The target is a sigma factor-like helix-turn-helix DNA-binding protein from Subdoligranulum.

Target sequence: MGDTQARRAWLNRYRQAIKQENALCARIEQATAPPVEWREQLALQVAQGLAIRREIEKAIEALPDAMQICVLRYRFLACMTTKQTAQRLGYTAGQINRIQADGLDALTVPEVQE

Starting binder sequence: MISRRELIEFIAKLLEESSDPAERVLANALMHIVNGGDTSDYRKYIKRGLEAVEEDRARRRRRGDDADDDAAAA

Folding the sequences together gives this model.
């Protein structure tokens, strides 16, 4: 596994937090009488996601290229799809993927090694 | 790790100190959930808010790239 895959996984932490939050929301909505603790758990997970979001945003804003910043913000902070990002920025999906790849190559993440 | 009261204090502090509009959207959504609001409303608030913040940031970057036209006209 290379550093590029680790950087992508590091950025995906916020999207994964959102997926976990959505799953808990769905569980609450499907239950006849959801425990009160599930809402508290949801709120805690969102708060933890905020901390993750701050780390990711700091790393993205350090990038040297404004378009790389915009693409990574749409993709990993607003959690838009490649197609949505392309539509908003006036590019093709292929161009978004290329800009994202270049951004990943330039990204500095706090967890480099042990 | 956190009681309900401690979570509300964390959210209030975030709203006071954060300069990031997206964090304010998330903090308001958190307050909604803590106060017993509908989880579908939480997801709507987050989705709309984050999209609007990023759209506004992108719009300001485009204005920065092209803003001299408007400034020169003034």
């Amino acid at each position: 596994m290379g550093d590029t895959q680790a950087r992508r996984a590091w950025l995906n932490r916020y999207r994964q937090a959102i997926k976990q939050e959505n799953a808990l929301c769905a569980r609450i909505e499907q239950a006849t009488a959801p425990p009160v603790e599930w809402r508290e758990q949801l709120a805690l997970q969102v708060a933890q996601g905020l901390a993750i979001r701050r780390e990711i945003e700091k790393a993205i804003e350090a990038l040297p290229d404004a378009m790389q910043i915009c693409v990574l913000r749409y993709r990993f902070l607003a959690c838009m799809t490649t197609k949505q990002t392309a539509q908003r920025l006036g590019y093709t999906a292929g161009q978004i993927n290329r800009i994202q790849a270049d951004g990943l190559d330039a990204l500095t993440v706090p967890e480099v090694q042990e | 790790m956190i009681s309900r009261r401690e979570l509300i204090e964390f959210i209030a502090k975030l709203l006071e100190e954060s300069s990031d509009p997206a964090e304010r959207v998330l903090a308001n959504a958190l307050m909604h959930i803590v106060n017993g609001g509908d989880t579908s409303d939480y997801r709507k608030y987050i989705k709309r808010g984050l999209e609007a913040v990023e759209e506004d940031r992108a719009r300001r970057r485009r204005r920065g790239d092209d803003a001299d036209d408007d400034a020169a006209a003034a």

All structures and binding outcomes described here are computed predictions rather than experimental measurements.

## Step 1

The replacement L50I, in binder helix 3, is predicted to be tolerated, with affinity about level with the starting design. Binder L50 only grazes target Y14, R53, L77 and A78, so there may be little to lose. The variant cannot be placed reliably on the target, leaving the isoleucine's contacts unknown. The starting design remains the baseline.

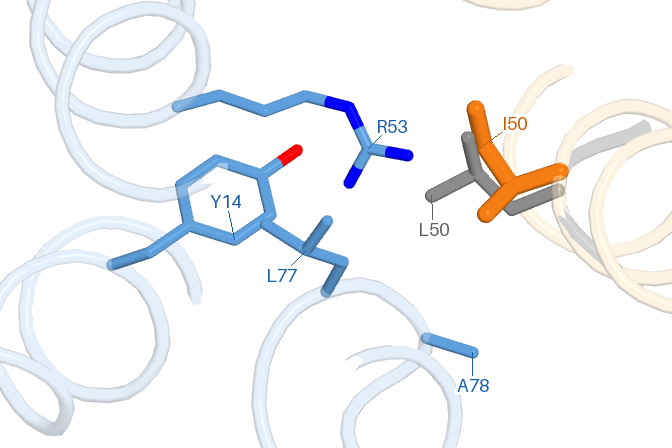
Binder L50I near target Y14, R53, L77 and A78, with the old side chain in gray, the new one in orange and target residues in blue. Throughout, dashed lines are the polar contacts of just the one model drawn; some don't hold up in repeat predictions, and the text doesn't count them.

## Step 2

With T39V at the start of helix 3 and D70S in the binder's tail, predicted affinity rises. Valine keeps the threonine's packing against target C25 and I28 but gives up its hydrogen bond to target E29. Position 70 makes no lasting contact in either form. Elsewhere, binder I33 gains a backbone hydrogen bond to target R39, and binder E51 a salt bridge to target R88. A fully nonpolar side chain may suit the C25 and I28 patch, although neither replacement is tested alone. Both enter the baseline.

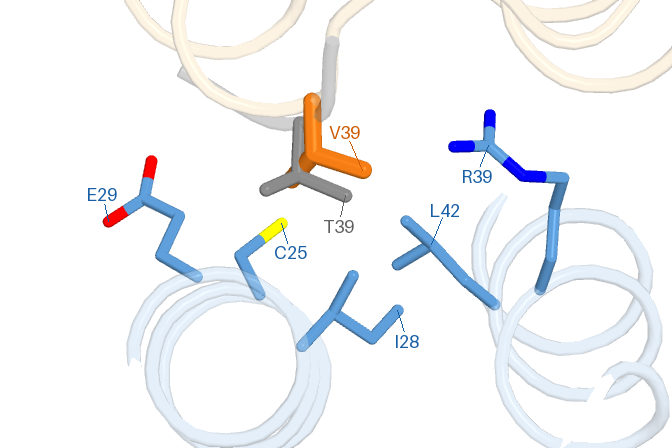
Binder T39V with target C25, I28, E29, R39 and L42.

## Step 3

L26E, in helix 2, is expected to reduce affinity. The baseline leucine lies in light contact with target Y14, L50 and R53, and the variant has no dependable binding mode. Glutamate could in principle pair with the arginine, but placing a charge beside the target leucine may cost more than it returns. L26 stays.

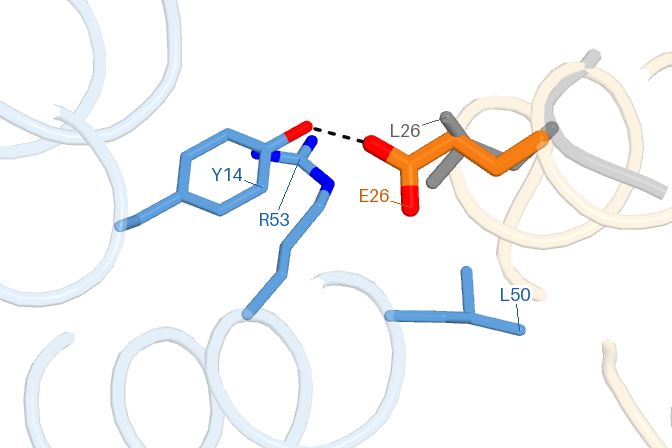
Binder L26E with target Y14, L50 and R53.

## Step 4

L30A, also in helix 2, is expected to enhance affinity. Leucine rests against target A43, V46 and A47, whereas alanine reaches only the first two. However, binder L26 now packs against target V46 and L50, and binder L7 against target E40, while the bridge from binder E51 to target R88 is lost. The smaller side chain may let its neighbours settle closer in this arrangement. A30 joins the baseline.

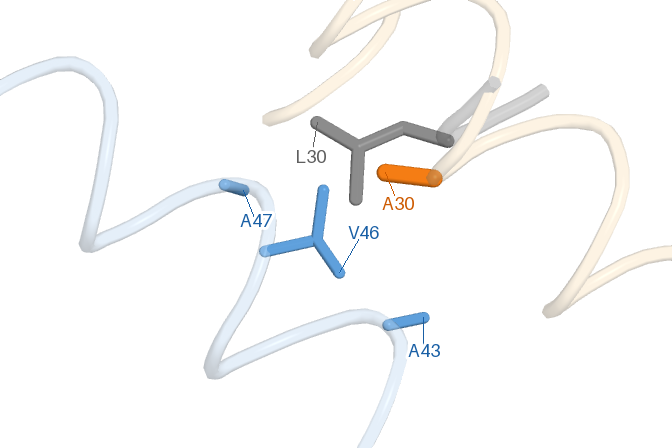
Binder L30A with target A43, V46 and A47.

## Step 5

Combining D20H, in the loop before helix 2, with R43F and I46L in helix 3 is predicted to be severely damaging. In the baseline, binder D20 sits near the like-charged target E57, binder R43 contacts target C25 and forms a salt bridge with E29, and binder I46 meets target V46. Phenylalanine cannot supply that bridge, which is one possible cause, but the variant's placement is too uncertain to separate the effects. None is kept.

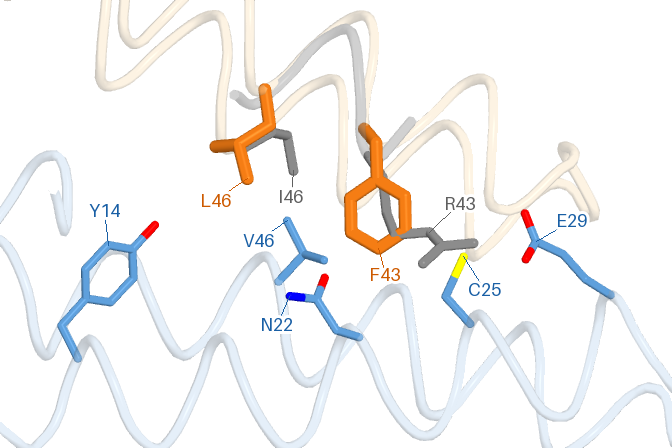
Binder R43F and I46L, laid onto the earlier design's pose, with target Y14, N22, C25, E29 and V46.

## Step 6

Predicted affinity falls with E51A and R62A, both in helix 3. Binder E51 lies against target M80 and binder R62 against target L89, whereas A51 only brushes its partner and A62 loses contact. Binder L50 also leaves target Y14. Long charged side chains can pack through their methylene groups, and alanine probably lacks the reach. The baseline is unchanged.

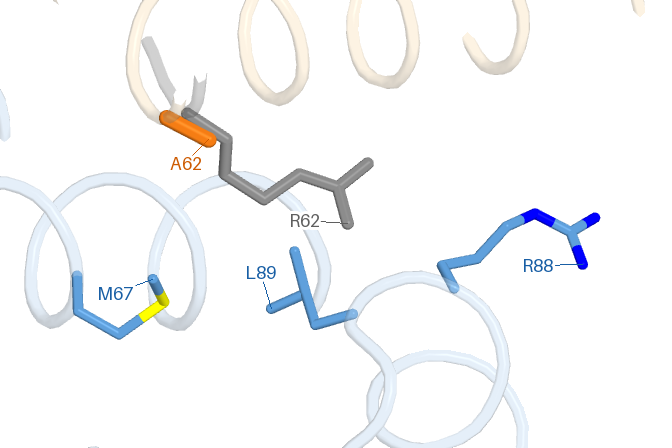
Binder R62A with target M67, R88 and L89.

## Step 7

A72F, in the tail, leaves predicted affinity essentially unchanged. Neither alanine nor phenylalanine holds a contact with the target, so the added ring has no evident partner in this model. Binder L50 loses its contact with target Y14 at no apparent cost. The replacement is not adopted.

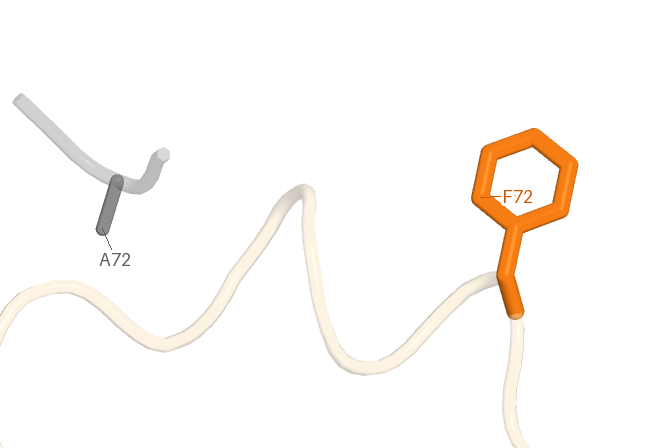
Binder A72F, with the old binder laid onto the new pose and no target residue close enough to draw.

## Step 8

L7Y, in helix 1, is expected to reduce affinity sharply. Leucine lies against target E40 and L44, while tyrosine moves over to A43 and A47. Binder I11, L14 and D20 gain contacts, but binder R4 leaves target E40, binder E23 leaves target L50, and binder L26 leaves target V46. The larger ring appears to disturb how helices 1 and 2 sit together on the target. L7 is retained.

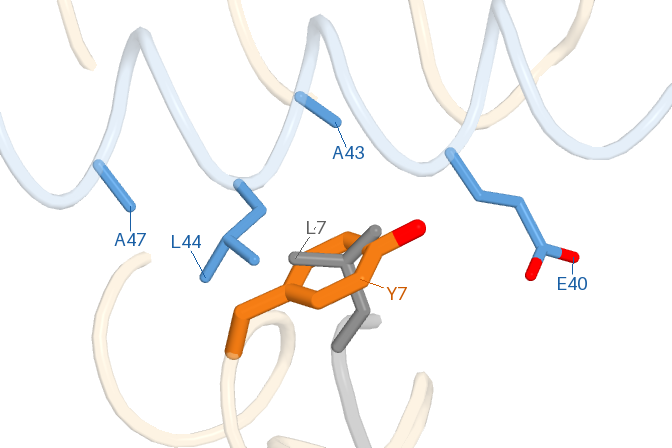
Binder L7Y with target E40, A43, L44 and A47.

## Step 9

When H32F in helix 2 is combined with A67V and A72F in the tail, predicted affinity rises markedly. F72 now packs against target C70, while positions 32 and 67 remain out of steady contact. The binder repositions: its F10 reaches target A51, and its E17 and D20 form salt bridges with target R54 and R53, respectively. Binder R4 and L7 leave target E40.

Because A72F alone makes no predicted difference in step 7, the gain seems to require at least one of the other replacements, perhaps acting through the binder's own conformation. All three pass into the baseline.

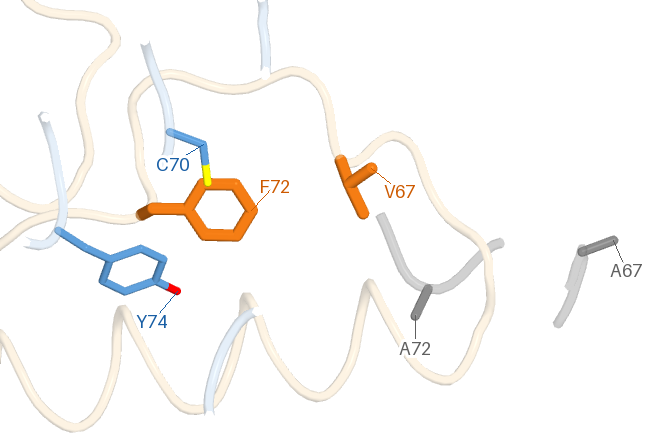
Binder A72F and A67V with target C70 and Y74, the old binder laid onto the new pose.

## Step 10

A22E and E23Y in helix 2, together with F72M in the tail, are predicted to be damaging. E22 forms salt bridges with target R53 and R73, where alanine hardly makes contact. Y23 spreads across target L50, R53, R54 and E57 and hydrogen-bonds to the backbone of L50. However, target R54 loses its bridges to both binder E23 and E17, and M72 does not keep the contact with target C70. These losses may outweigh the new contacts, and the set is discarded.

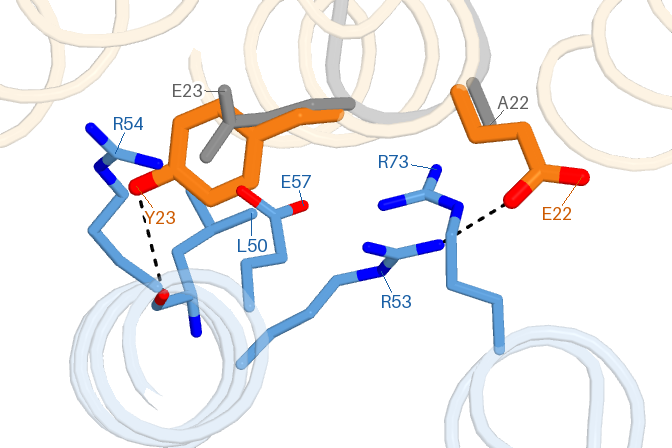
Binder E23Y and A22E with target L50, R53, R54, E57 and R73.

## Step 11

The loop replacement D20Y and the tail replacement A73P together lower predicted affinity. Binder D20 bridges to target R53 and R73 despite the nearby E57. Tyrosine lies against target E57 and K58 but has no charge to pair with the arginines. P73 loses the alanine's faint contact with target R73, and as the binder moves, its E17 separates from target R54. The lost charge pairs are a plausible cause. The baseline stands.

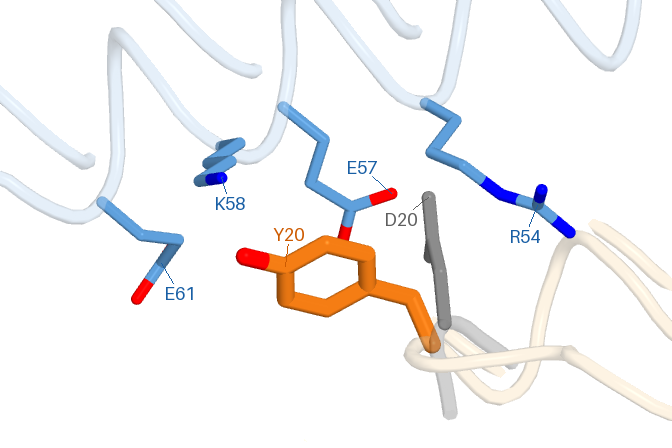
Binder D20Y with target R54, E57, K58 and E61, the old binder laid onto the new pose.

## Step 12

R43F and R57S, both in helix 3, are expected to reduce affinity greatly. Position 43 contacts target C25 with either side chain, and position 57 goes from no stable contact to grazing target R73. These local changes explain little. The binder does shift, losing contacts from its F10, L14 and E17 to target A51, L50 and R54, respectively. R43F also features in the predicted loss of step 5, but is never isolated. Neither replacement is kept.

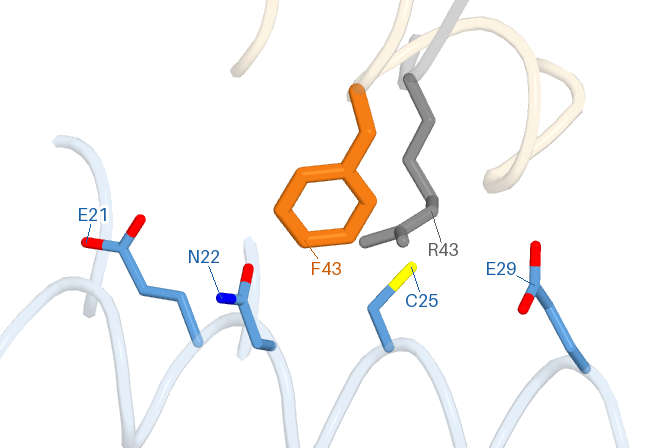
Binder R43F with target E21, N22, C25 and E29.

## Step 13

Predicted affinity falls steeply with I33V in helix 2, G36A in the following loop and S70M in the tail. Binder I33 packs against target R39, L42 and V46 and makes a backbone hydrogen bond to R39. Binder G36 skims the same arginine, and S70 has no regular partner. The variant yields no credible complex. Valine may be too short, or alanine may strain a turn suited to glycine, but the causes cannot be separated. The baseline is retained.

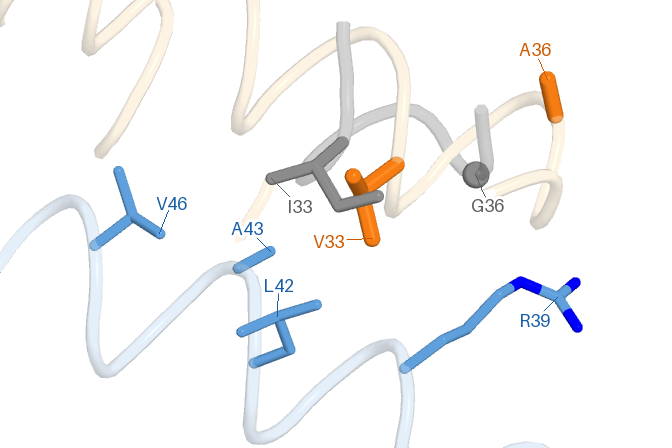
Binder I33V and G36A with target R39, L42, A43 and V46.

## Step 14

On its own, the loop replacement D20M is predicted to be strongly damaging. Methionine keeps the contact with target E57 but forfeits the salt bridges to target R53 and R73. The binder moves, and its L26 and I33 lose target R53 and V46, respectively. Together with step 11, this suggests that aspartate helps hold this arrangement, and that its bridges are worth more than relief from the repulsion with target E57. D20 stays.

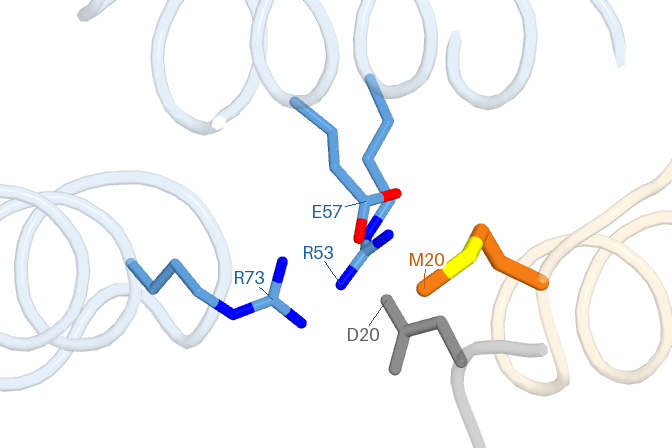
Binder D20M with target R53, E57 and R73.

## Step 15

L26M in helix 2, with S70D and A73P in the tail, causes a large drop in predicted affinity. Methionine exchanges the leucine's contact with target R53 for target Y14, V46, G49 and L50, while D70 and P73 hold no contacts. The binder is displaced, breaking the bridges from its E17 and D20 to target R54 and R53. Broader packing at one site apparently does not compensate, though any of the replacements could be responsible. None is carried forward.

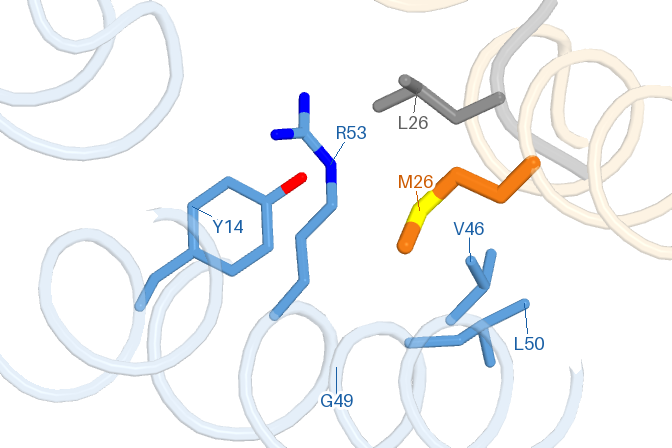
Binder L26M with target Y14, V46, G49, L50 and R53.

## Step 16

F10Y in helix 1, G37V in the loop after helix 2 and E54V in helix 3 are together expected to reduce affinity substantially. Binder F10 covers target A47 and A51, and binder G37 makes a backbone hydrogen bond to target R39. Binder E54 hydrogen-bonds to target Y74 and bridges to R88. No reliable arrangement emerges for the variant. A hydroxyl on a nonpolar patch, a constrained turn and a missing carboxylate are all possible liabilities. The baseline is unchanged.

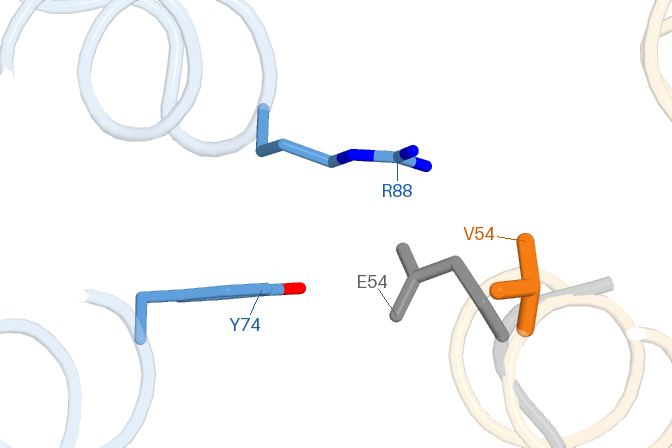
Binder E54V, laid onto the earlier design's pose, with target Y74 and R88.

## Step 17

The combination of D20E in the loop, V34F in helix 2 and Y42V in helix 3 is predicted to be highly damaging. E20 keeps the charge but neither arginine bridge, so geometry may matter as well. F34 makes less contact with target A43 than valine does. V42 loses the tyrosine's hydrogen bond to target E21 and its packing against target E21, C25 and V46. The binder shifts with all three sites loosened, and the set is dropped.

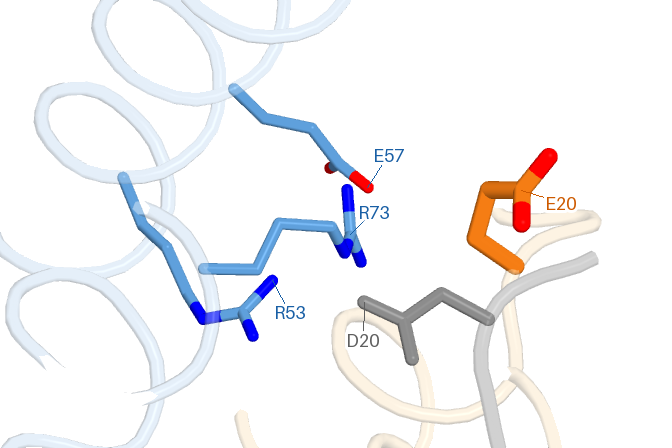
Binder D20E with target R53, E57 and R73.

## Step 18

A27L and I33L in helix 2, with S40R in helix 3, are predicted to be advantageous. L27 packs against target L50, which alanine scarcely reaches. L33 keeps target L42 and adds A43, giving up R39 and V46. R40 lies along target E29 and hydrogen-bonds to its backbone, where serine makes only slight contact.

The binder resettles, with its L7 against target E40 and its F10 against target L44 and Q48. The bridge from binder D20 to target R53 is lost, so it appears dispensable in this arrangement. Longer side chains at 27 and 40 plausibly fill gaps, but the credit cannot be divided. All three enter the baseline.

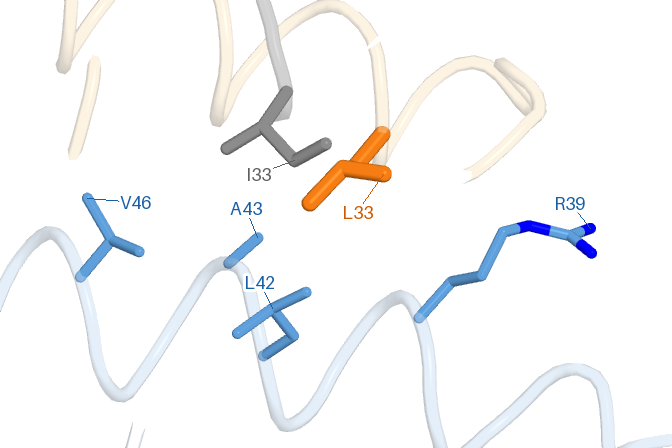
Binder I33L with target R39, L42, A43 and V46.

## Step 19

Restoring the starting residues with A30L in helix 2 and F72A in the tail is predicted to be tolerated, with little change in affinity. Leucine adds target A47 to the contacts with A43 and V46, while A72 loses the ring's packing against target L50 and R53. The binder shifts, so that its D20 regains target R53 and R73 while its R4 and L7 leave target E40. Gains and losses may cancel, and the benefit of A30 in step 4 may depend on context. The baseline stays as it is.

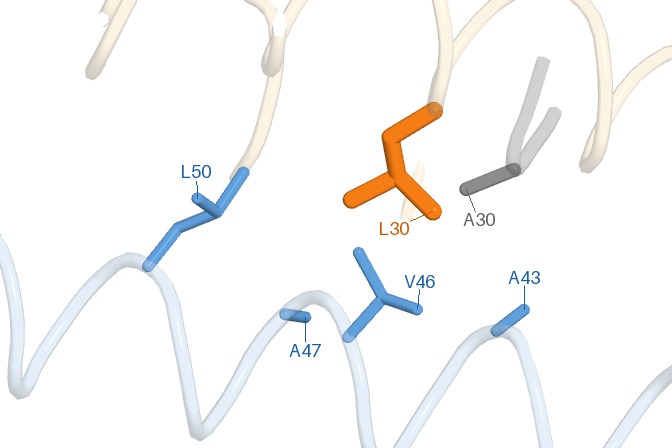
Binder A30L with target A43, V46, A47 and L50.

## Final design and target preferences

The best design is that of step 18, carrying A27L, L30A, H32F, I33L, T39V, S40R, A67V, D70S and A72F. Its interface is modelled with confidence, and its predicted affinity is far above that of the starting design.

Final binder sequence: MISRRELIEFIAKLLEESSDPAERVLLNAAMFLVNGGDVRDYRKYIKRGLEAVEEDRARRRRRGDDVDDSAFAA

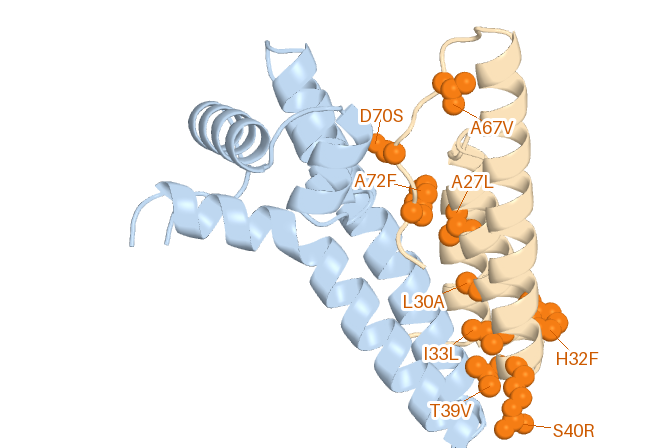
The final complex, with the target in pale blue, the binder in pale orange and side chains that differ from the start as orange spheres.

The predictions favor nonpolar coverage of the target helix bearing L42, A43, L44, V46, A47 and L50. The binder supplies phenylalanine at 10 and leucines at 7, 14, 26, 27 and 33, with alanine sufficient at 30. Against target C25, I28 and E29, the favored design uses V39, Y42, R40 and R43.

Complementary charges border this surface. Binder R4 pairs with target E40, binder R43 with target E29, and binder E17 and E23 with target R54. Aspartate is preferred at binder position 20, although its bridges depend on the arrangement. In the tail, S70 hydrogen-bonds to target R73 and F72 covers target L50 and R53, but tail contacts vary between models and are less secure guides.

The clearest replacements to avoid are those predicted to be damaging alone: tyrosine at binder position 7, methionine at 20 and glutamate at 26. Combined replacements also argue, less firmly, against phenylalanine at 43, shortening the side chains at 33, 42, 51 or 62, and replacing the loop glycines. Overall, the predictions favor side chains that fit the nonpolar surface while preserving the charge pairs around it.